Q: The target is a DUF3152 domain-containing protein from Streptomyces.

Target sequence: MPASGPGTFTVARAGVTKSGKGEPYRVEVEDGIGVDPDRAAEDIAAILADPRGWSHGGERSFRQVTDKSAGLVVKIGTAATTDRLCGAYGLKTRGEVNCRGGEQVMVNLKRWQLGSPQFDGPVAEYRALIINHEVGHWLGRGHETCPGKGRPAPAMMQQIDGLKGCVANAWPYDAKGRYLGGPKVP

Starting nanobody, numbered sequentially along the chain: QVQLVESGGGLVQAGGSLRLSCAASGRTFFGYRMAWFRQAPGKEREFVAAVNGDGDADYADSVKGRFTISRDNAKNTVFLQMNSLKPEDTAVYYCAAARPYVPVGAPEKYKYWGQGTQVTVSS

Predicted complex (target, then binder):
Amino acid sequence: MPASGPGTFTVARAGVTKSGKGEPYRVEVEDGIGVDPDRAAEDIAAILADPRGWSHGGERSFRQVTDKSAGLVVKIGTAATTDRLCGAYGLKTRGEVNCRGGEQVMVNLKRWQLGSPQFDGPVAEYRALIINHEVGHWLGRGHETCPGKGRPAPAMMQQIDGLKGCVANAWPYDAKGRYLGGPKVP
Amino acid sequence: QVQLVESGGGLVQAGGSLRLSCAASGRTFFGYRMAWFRQAPGKEREFVAAVNGDGDADYADSVKGRFTISRDNAKNTVFLQMNSLKPEDTAVYYCAAARPYVPVGAPEKYKYWGQGTQVTVSS
């Protein structure tokens, strides 16, 4: 997996609808990093549509586009590119983490491909945590912390830094639509 | 074309209540913060309350405990329940929308605005 790349991106086009309801978003993948933009967009669409995600059982919806109408841009890039893009917003990602800056979610390729040592689940679940955490910031949510030992870690918790007694969890809502939250932190 | 249309303003005596509504059309707003601002004659427009698409709310100190903001995403409508009204609450109240990552109390960062509704609180 490359640590750096050209900083140029390919827009994913599979799954795009020309009309419909929902918040328009776009998926971009840095060139030459070994991630198929259309496969990544499929995975991201599934995460955003999951009733446990921010769609909240269809109360909200997301619509993939390819143009400037996107109010949310999800980028997958190398650690070096992520650090550069996040750094432009004053965020220190240190080659290890993702960020949200403005309308953009910057996904670190290292996290996308490898997950996290602190997250005892399949990489596909960690990808869901990345998207839900950063889209949560895009929705205006700040960080949260563990609400108590044995409880689900909030999607807005920085789980890569440890679980503080919580159980790893990728989803903002449970199967009954209840928010899986915790105390707000700065 | 995107429109925000306020309603529910009027004349009320101090200690009374009003409920303002803001009907939004022309797009979905669930990815937006919806907010109320107000402007009294001769004063700058000031922040009153805001609510994100997920229901998380912020209030100006002057209205905390008296005003409640809420939204109905299915109806694309935002409400401001105003209780224990005071003469100093007299103003034109504006509905507005912005992305939630901009400063909540900065009116210049709000992209969409309604025309306003007058609220008058008599002593």

A: These structures and binding outcomes all come from computation, and none is a measurement.

Q: The first variant is Asn52Asp, in the binder's CDR2. What does the asparagine touch, and what happens?

A: The starting design, our initial template, has no reliable docking, so its contacts are unknown. Asn52Asp underperforms it in silico. The variant's placement is also uncertain, leaving the cost of the added negative charge unexplained.

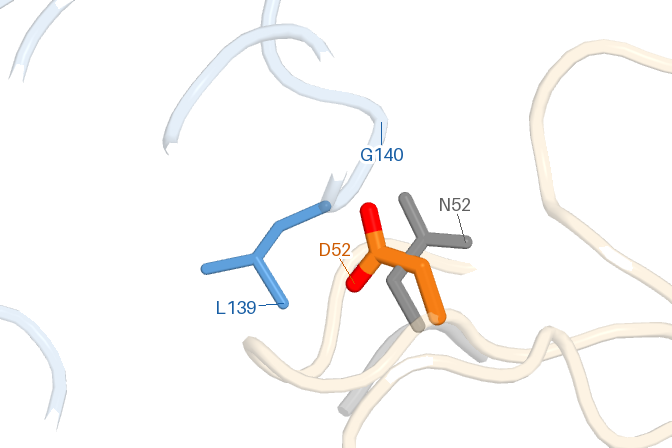
Asn52Asp near target Leu139 and Gly140, with the old side chain gray, the new one orange and target residues blue. These views use one predicted model apiece and draw its polar contacts as dashes; the discussion ignores those that don't recur across predictions.

Q: What about Gly53Trp, at the neighboring position, whose contacts are also unknown?

A: It performs about the same in silico, so the template stays. The tryptophan lies against target Trp54, Arg60 and Leu139, plausible partners for an aromatic ring, but these contacts bring no clear gain.

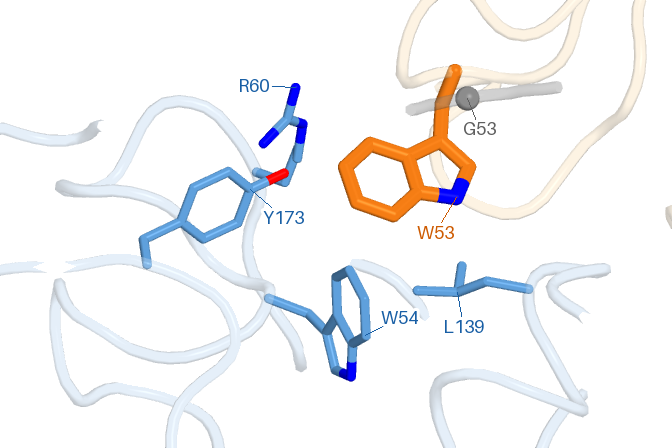
Gly53Trp with target Trp54, Arg60, Leu139 and Tyr173.

Q: In CDR3, Tyr101 has no assignable partners yet. How does Tyr101Asn fare?

A: This variant underperforms in silico. A small amide replaces the ring, but with neither design convincingly docked, no lost contact can be blamed.

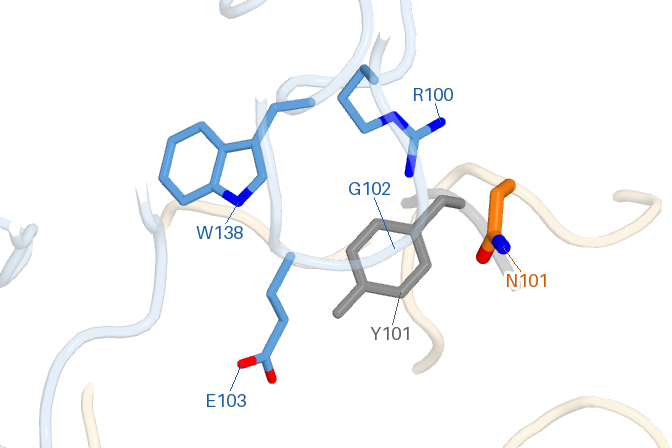
Tyr101Asn with target Arg100, Gly102, Glu103 and Trp138.

Q: And Phe30Val, at a CDR1 position with equally uncertain surroundings?

A: The replacement underperforms the template in silico. Valine offers less hydrophobic surface, which may matter, though the placement remains too doubtful to tell.

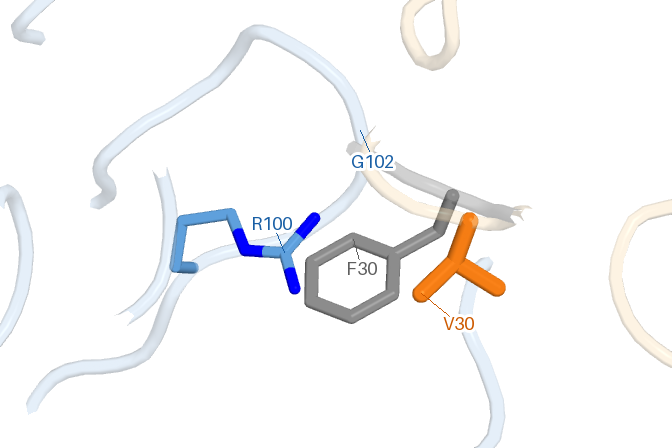
Phe30Val with target Arg100 and Gly102, the old binder overlaid on the new pose.

Q: Pro100Phe changes a CDR3 proline with no established contacts. What follows?

A: In silico, it underperforms. The docking is still unresolved, and losing proline's backbone restraint or adding bulk could each be responsible.

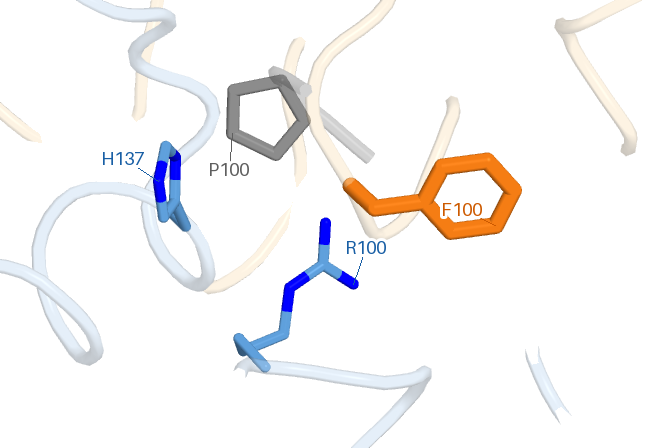
Pro100Phe with target Arg100 and His137, the old binder overlaid on the new pose.

Q: How about Tyr101Lys, with the tyrosine's partners still unknown?

A: Lysine underperforms in silico, as asparagine does. No dependable complex emerges to show why the flexible, charged chain is less suitable.

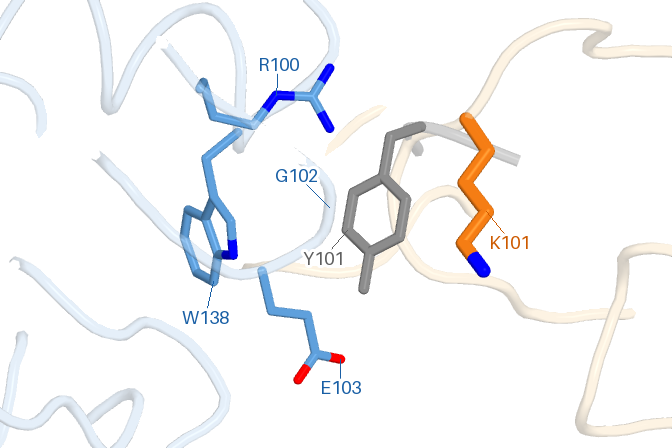
Tyr101Lys with target Arg100, Gly102, Glu103 and Trp138.

Q: Arg27Leu replaces a CDR1 arginine whose contacts are undetermined. What is the result?

A: It outperforms the template by a wide margin in silico and takes its place. The binder now has a defined interface, yet Leu27 makes no consistent contact with the target, so its own contacts do not explain the gain. Removing the charge or changing how CDR1 sits might help indirectly.

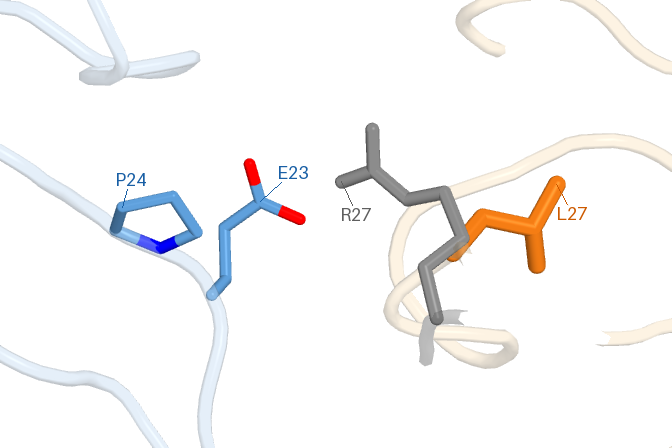
Arg27Leu with target Glu23 and Pro24.

Q: In this template, binder Asp54 in CDR2 forms a salt bridge with target Arg141. What does Asp54Ser do?

A: It underperforms badly in silico, and the docking becomes unreliable. Short, neutral serine cannot supply the charge pairing, which probably helps hold CDR2 in place.

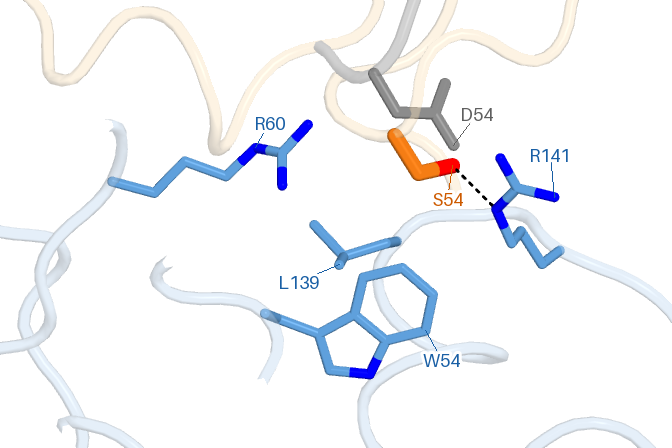
Asp54Ser with target Trp54, Arg60, Leu139 and Arg141.

Q: Binder Phe30 rests against target Glu23, Arg60, Ser61, Phe62 and Leu139. How does Phe30Ile compare?

A: It underperforms by a large margin in silico, with no trustworthy placement. Isoleucine, like valine, is hydrophobic but branched close to the backbone, so this patch appears to need the reach and flat face of a ring.

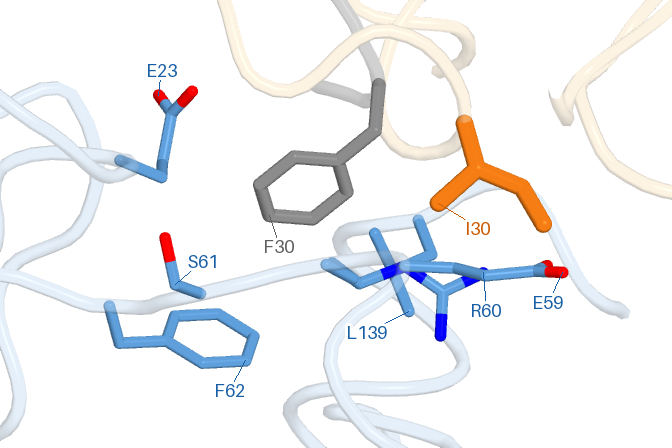
Phe30Ile with target Glu23, Glu59, Arg60, Ser61, Phe62 and Leu139.

Q: Binder Tyr101 lies against target Arg100, Gly102, Glu103 and Trp138. What happens with Tyr101Leu?

A: The variant heavily underperforms in silico and loses its defined docking. Hydrophobicity alone seems insufficient, perhaps because a flat ring fits better among the target's arginine and tryptophan side chains.

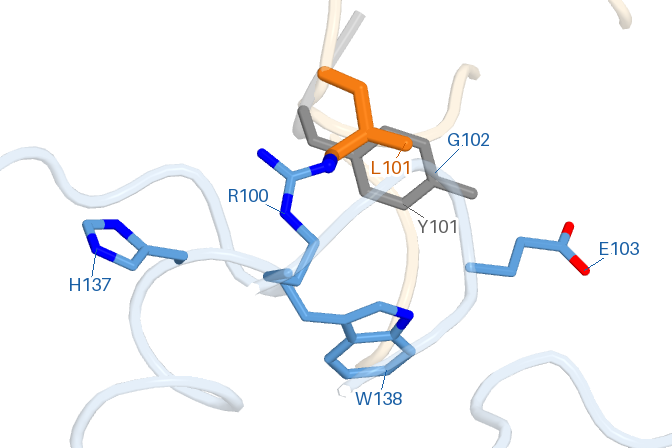
Tyr101Leu with target Arg100, Gly102, Glu103, His137 and Trp138.

Q: And Tyr101Asn on this template, where the tyrosine has those same partners?

A: In silico it underperforms severely, and the binder cannot be placed with confidence. A small polar group probably covers too little of the surface the ring occupies.

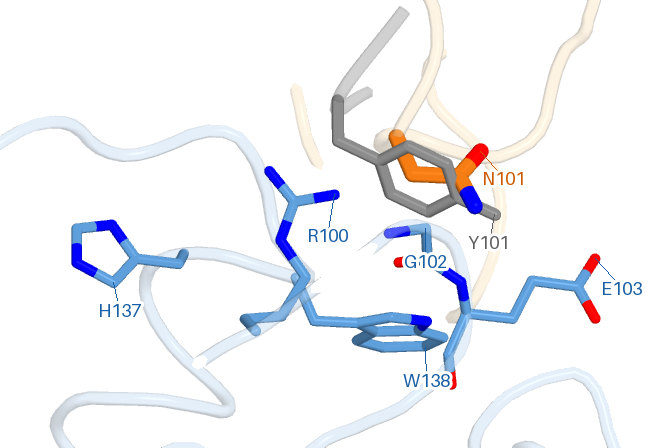
Tyr101Asn with target Arg100, Gly102, Glu103, His137 and Trp138.

Q: Gly31 in CDR1 only grazes target Glu23 and Trp138. What comes of Gly31Ala?

A: Alanine greatly outperforms glycine in silico, and the variant becomes the template. Its methyl group sits against both residues, probably filling a small gap, and may also steady the loop. Binder Thr28 gains a hydrogen bond to target Glu23, while binder Asp54 and Pro100 settle against target Arg141 and Gly140, respectively. Binder Thr28 also leaves target Gly22, and binder Tyr101 leaves target Glu103, suggesting a modest shift across the interface.

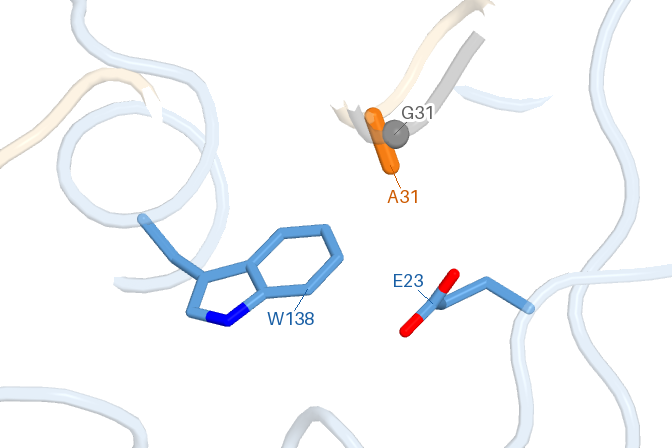
Gly31Ala with target Glu23 and Trp138.

Q: Binder Gly53 makes no consistent target contact here. How does Gly53Phe perform?

A: It outperforms the template in silico and is carried forward alongside Leu27 and Ala31. The ring meets target Trp54, Arg60 and Leu139, and binder Phe30 picks up contact with target Ser61. Covering that partly hydrophobic patch likely helps. Tryptophan reaches the same residues without a gain, but on the starting design, so either the ring or the background could account for the difference.

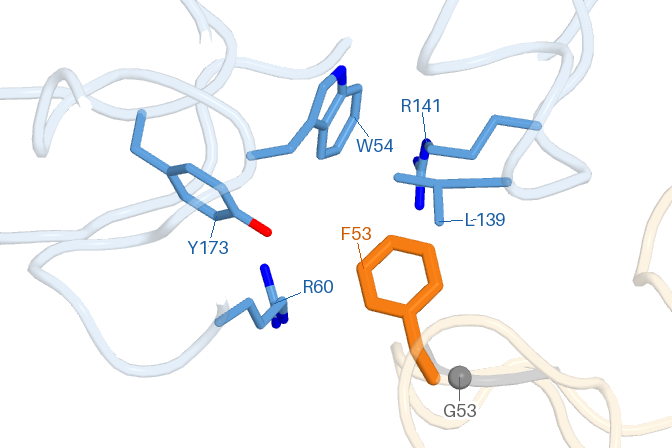
Gly53Phe with target Trp54, Arg60, Leu139, Arg141 and Tyr173.

Q: Thr28 in CDR1 touches target Glu23 and hydrogen-bonds to it. What about Thr28Gly?

A: That variant underperforms in silico. Glycine only brushes the glutamate, and binder Phe30 loses contact with target Ser61. The missing hydrogen bond and a looser loop are plausible causes.

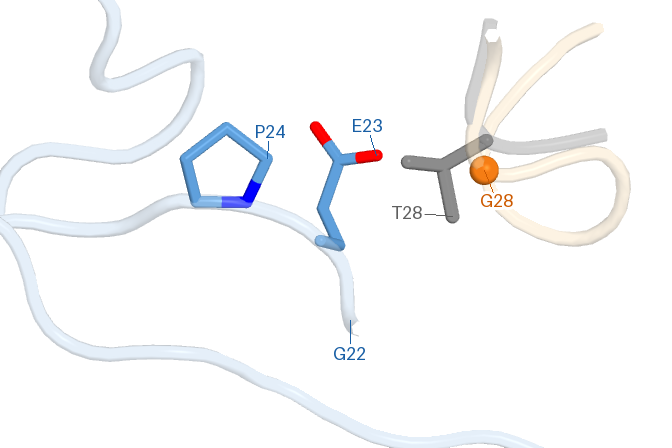
Thr28Gly with target Gly22, Glu23 and Pro24.

Q: What if Thr28Lys replaces that same partner of target Glu23?

A: It underperforms sharply in silico. Despite its positive charge, lysine forms no salt bridge with the glutamate and lies against target Gly22 instead. The site seems to suit a short hydrogen-bond donor at the right distance.

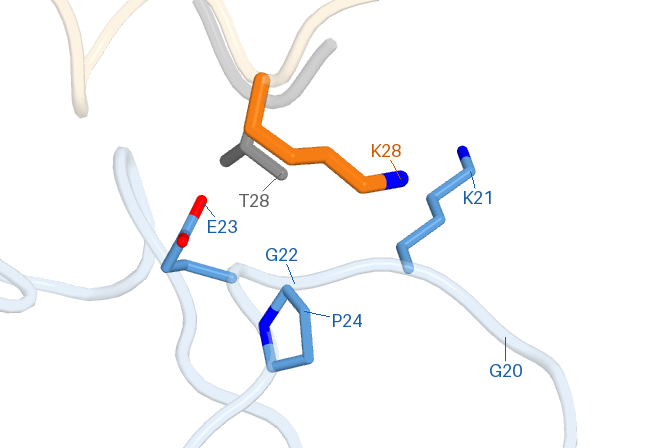
Thr28Lys with target Gly20, Lys21, Gly22, Glu23 and Pro24.

Q: Asp54Tyr changes the binder's salt-bridge partner for target Arg141. How does it fare?

A: Tyrosine underperforms aspartate in silico. It rests against the arginine and hydrogen-bonds to the backbone of target Gly140, while binder Pro100 loses contact with that glycine. These new interactions apparently cannot make up for the charge pair, which serine also lacks.

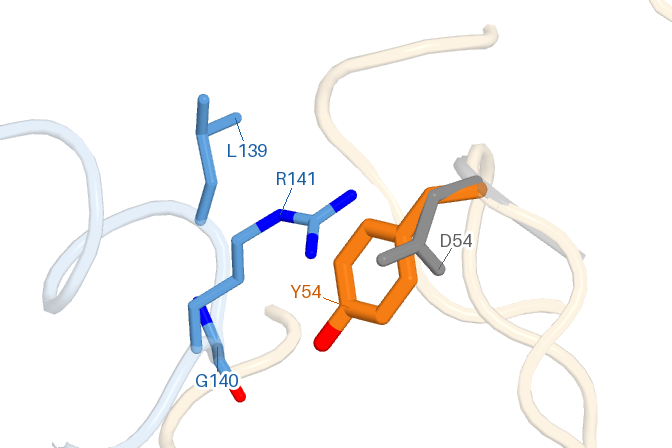
Asp54Tyr with target Leu139, Gly140 and Arg141.

Q: Arg99 in CDR3 forms a salt bridge with target Glu23. What is the effect of Arg99His?

A: The result underperforms the template in silico. Histidine hydrogen-bonds to the glutamate and touches both it and target Trp138, but the salt bridge is gone. Binder Thr28 moves its hydrogen bond from that glutamate to the backbone of target Gly22. Binder Phe30 and Pro100 lose target Glu23 and Gly140, respectively, while binder Tyr101 regains target Glu103. A shorter, mostly neutral side chain probably holds the network around the glutamate less well.

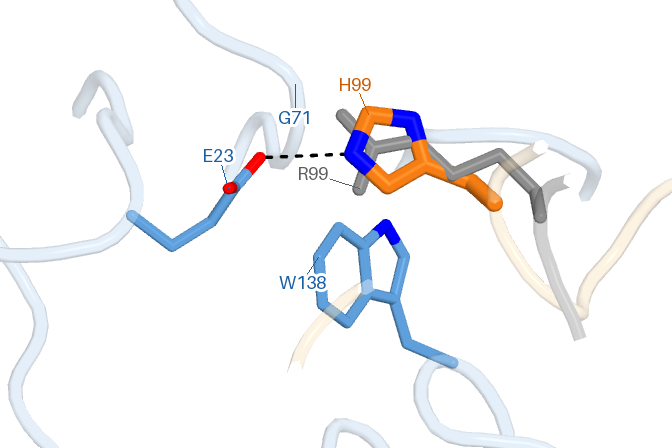
Arg99His with target Glu23, Gly71 and Trp138.

Q: Binder Tyr101 now contacts target Arg100, Gly102 and Trp138. What does Tyr101His give?

A: It underperforms in silico. Histidine keeps those partners and adds a hydrogen bond to target Arg100, but binder Pro100 loses target Gly140. Unlike the nonaromatic replacements on earlier templates, it leaves a defined interface, hinting that a ring matters and that tyrosine's larger one fits better.

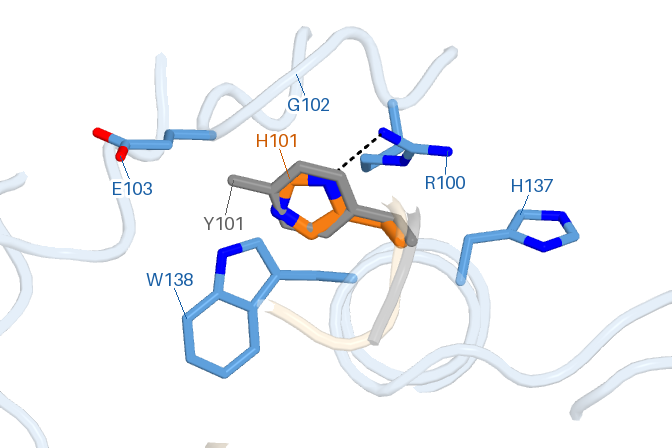
Tyr101His with target Arg100, Gly102, Glu103, His137 and Trp138.

Q: Which design is best overall?

A: The template carrying Arg27Leu + Gly31Ala + Gly53Phe, which far outperforms the starting design in silico and has a confidently predicted interface.

Its sequence is: QVQLVESGGGLVQAGGSLRLSCAASGLTFFAYRMAWFRQAPGKEREFVAAVNFDGDADYADSVKGRFTISRDNAKNTVFLQMNSLKPEDTAVYYCAAARPYVPVGAPEKYKYWGQGTQVTVSS

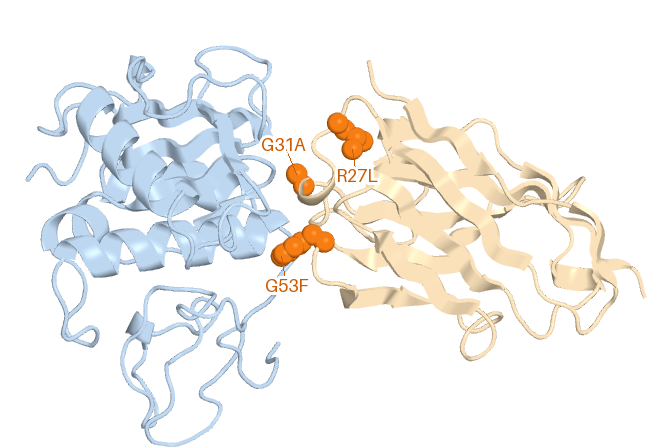
The whole final complex, with the target pale blue, the binder pale orange and side chains that differ from the start as orange spheres.

Q: What does this target want from a binder?

A: The predictions favor aromatic contacts supported by well-placed charges. Binder Phe30 and Phe53 share the surface around target Arg60 and Leu139, and binder Tyr101 lies against target Arg100, Gly102 and Trp138. Binder Ala31 adds a small hydrophobic contact with target Glu23 and Trp138, while binder Pro100 rests on target Leu139 and Gly140.

Target Glu23 is best served by a short hydrogen-bond donor, binder Thr28, and a long positive side chain, binder Arg99. Target Arg141 favors the negative charge of binder Asp54. Binder Asp56 also pairs with target Lys184, though no variant tests its importance. Away from steady contact, leucine is favored over arginine at binder position 27.

On the binder, the predictions argue against branched aliphatic residues at 30, the smaller or nonaromatic replacements tried at 101, glycine or lysine at 28, and giving up the salt bridges at 54 and 99. A new hydrogen bond at 54, 99 or 101 does not make up for what the original side chain provides.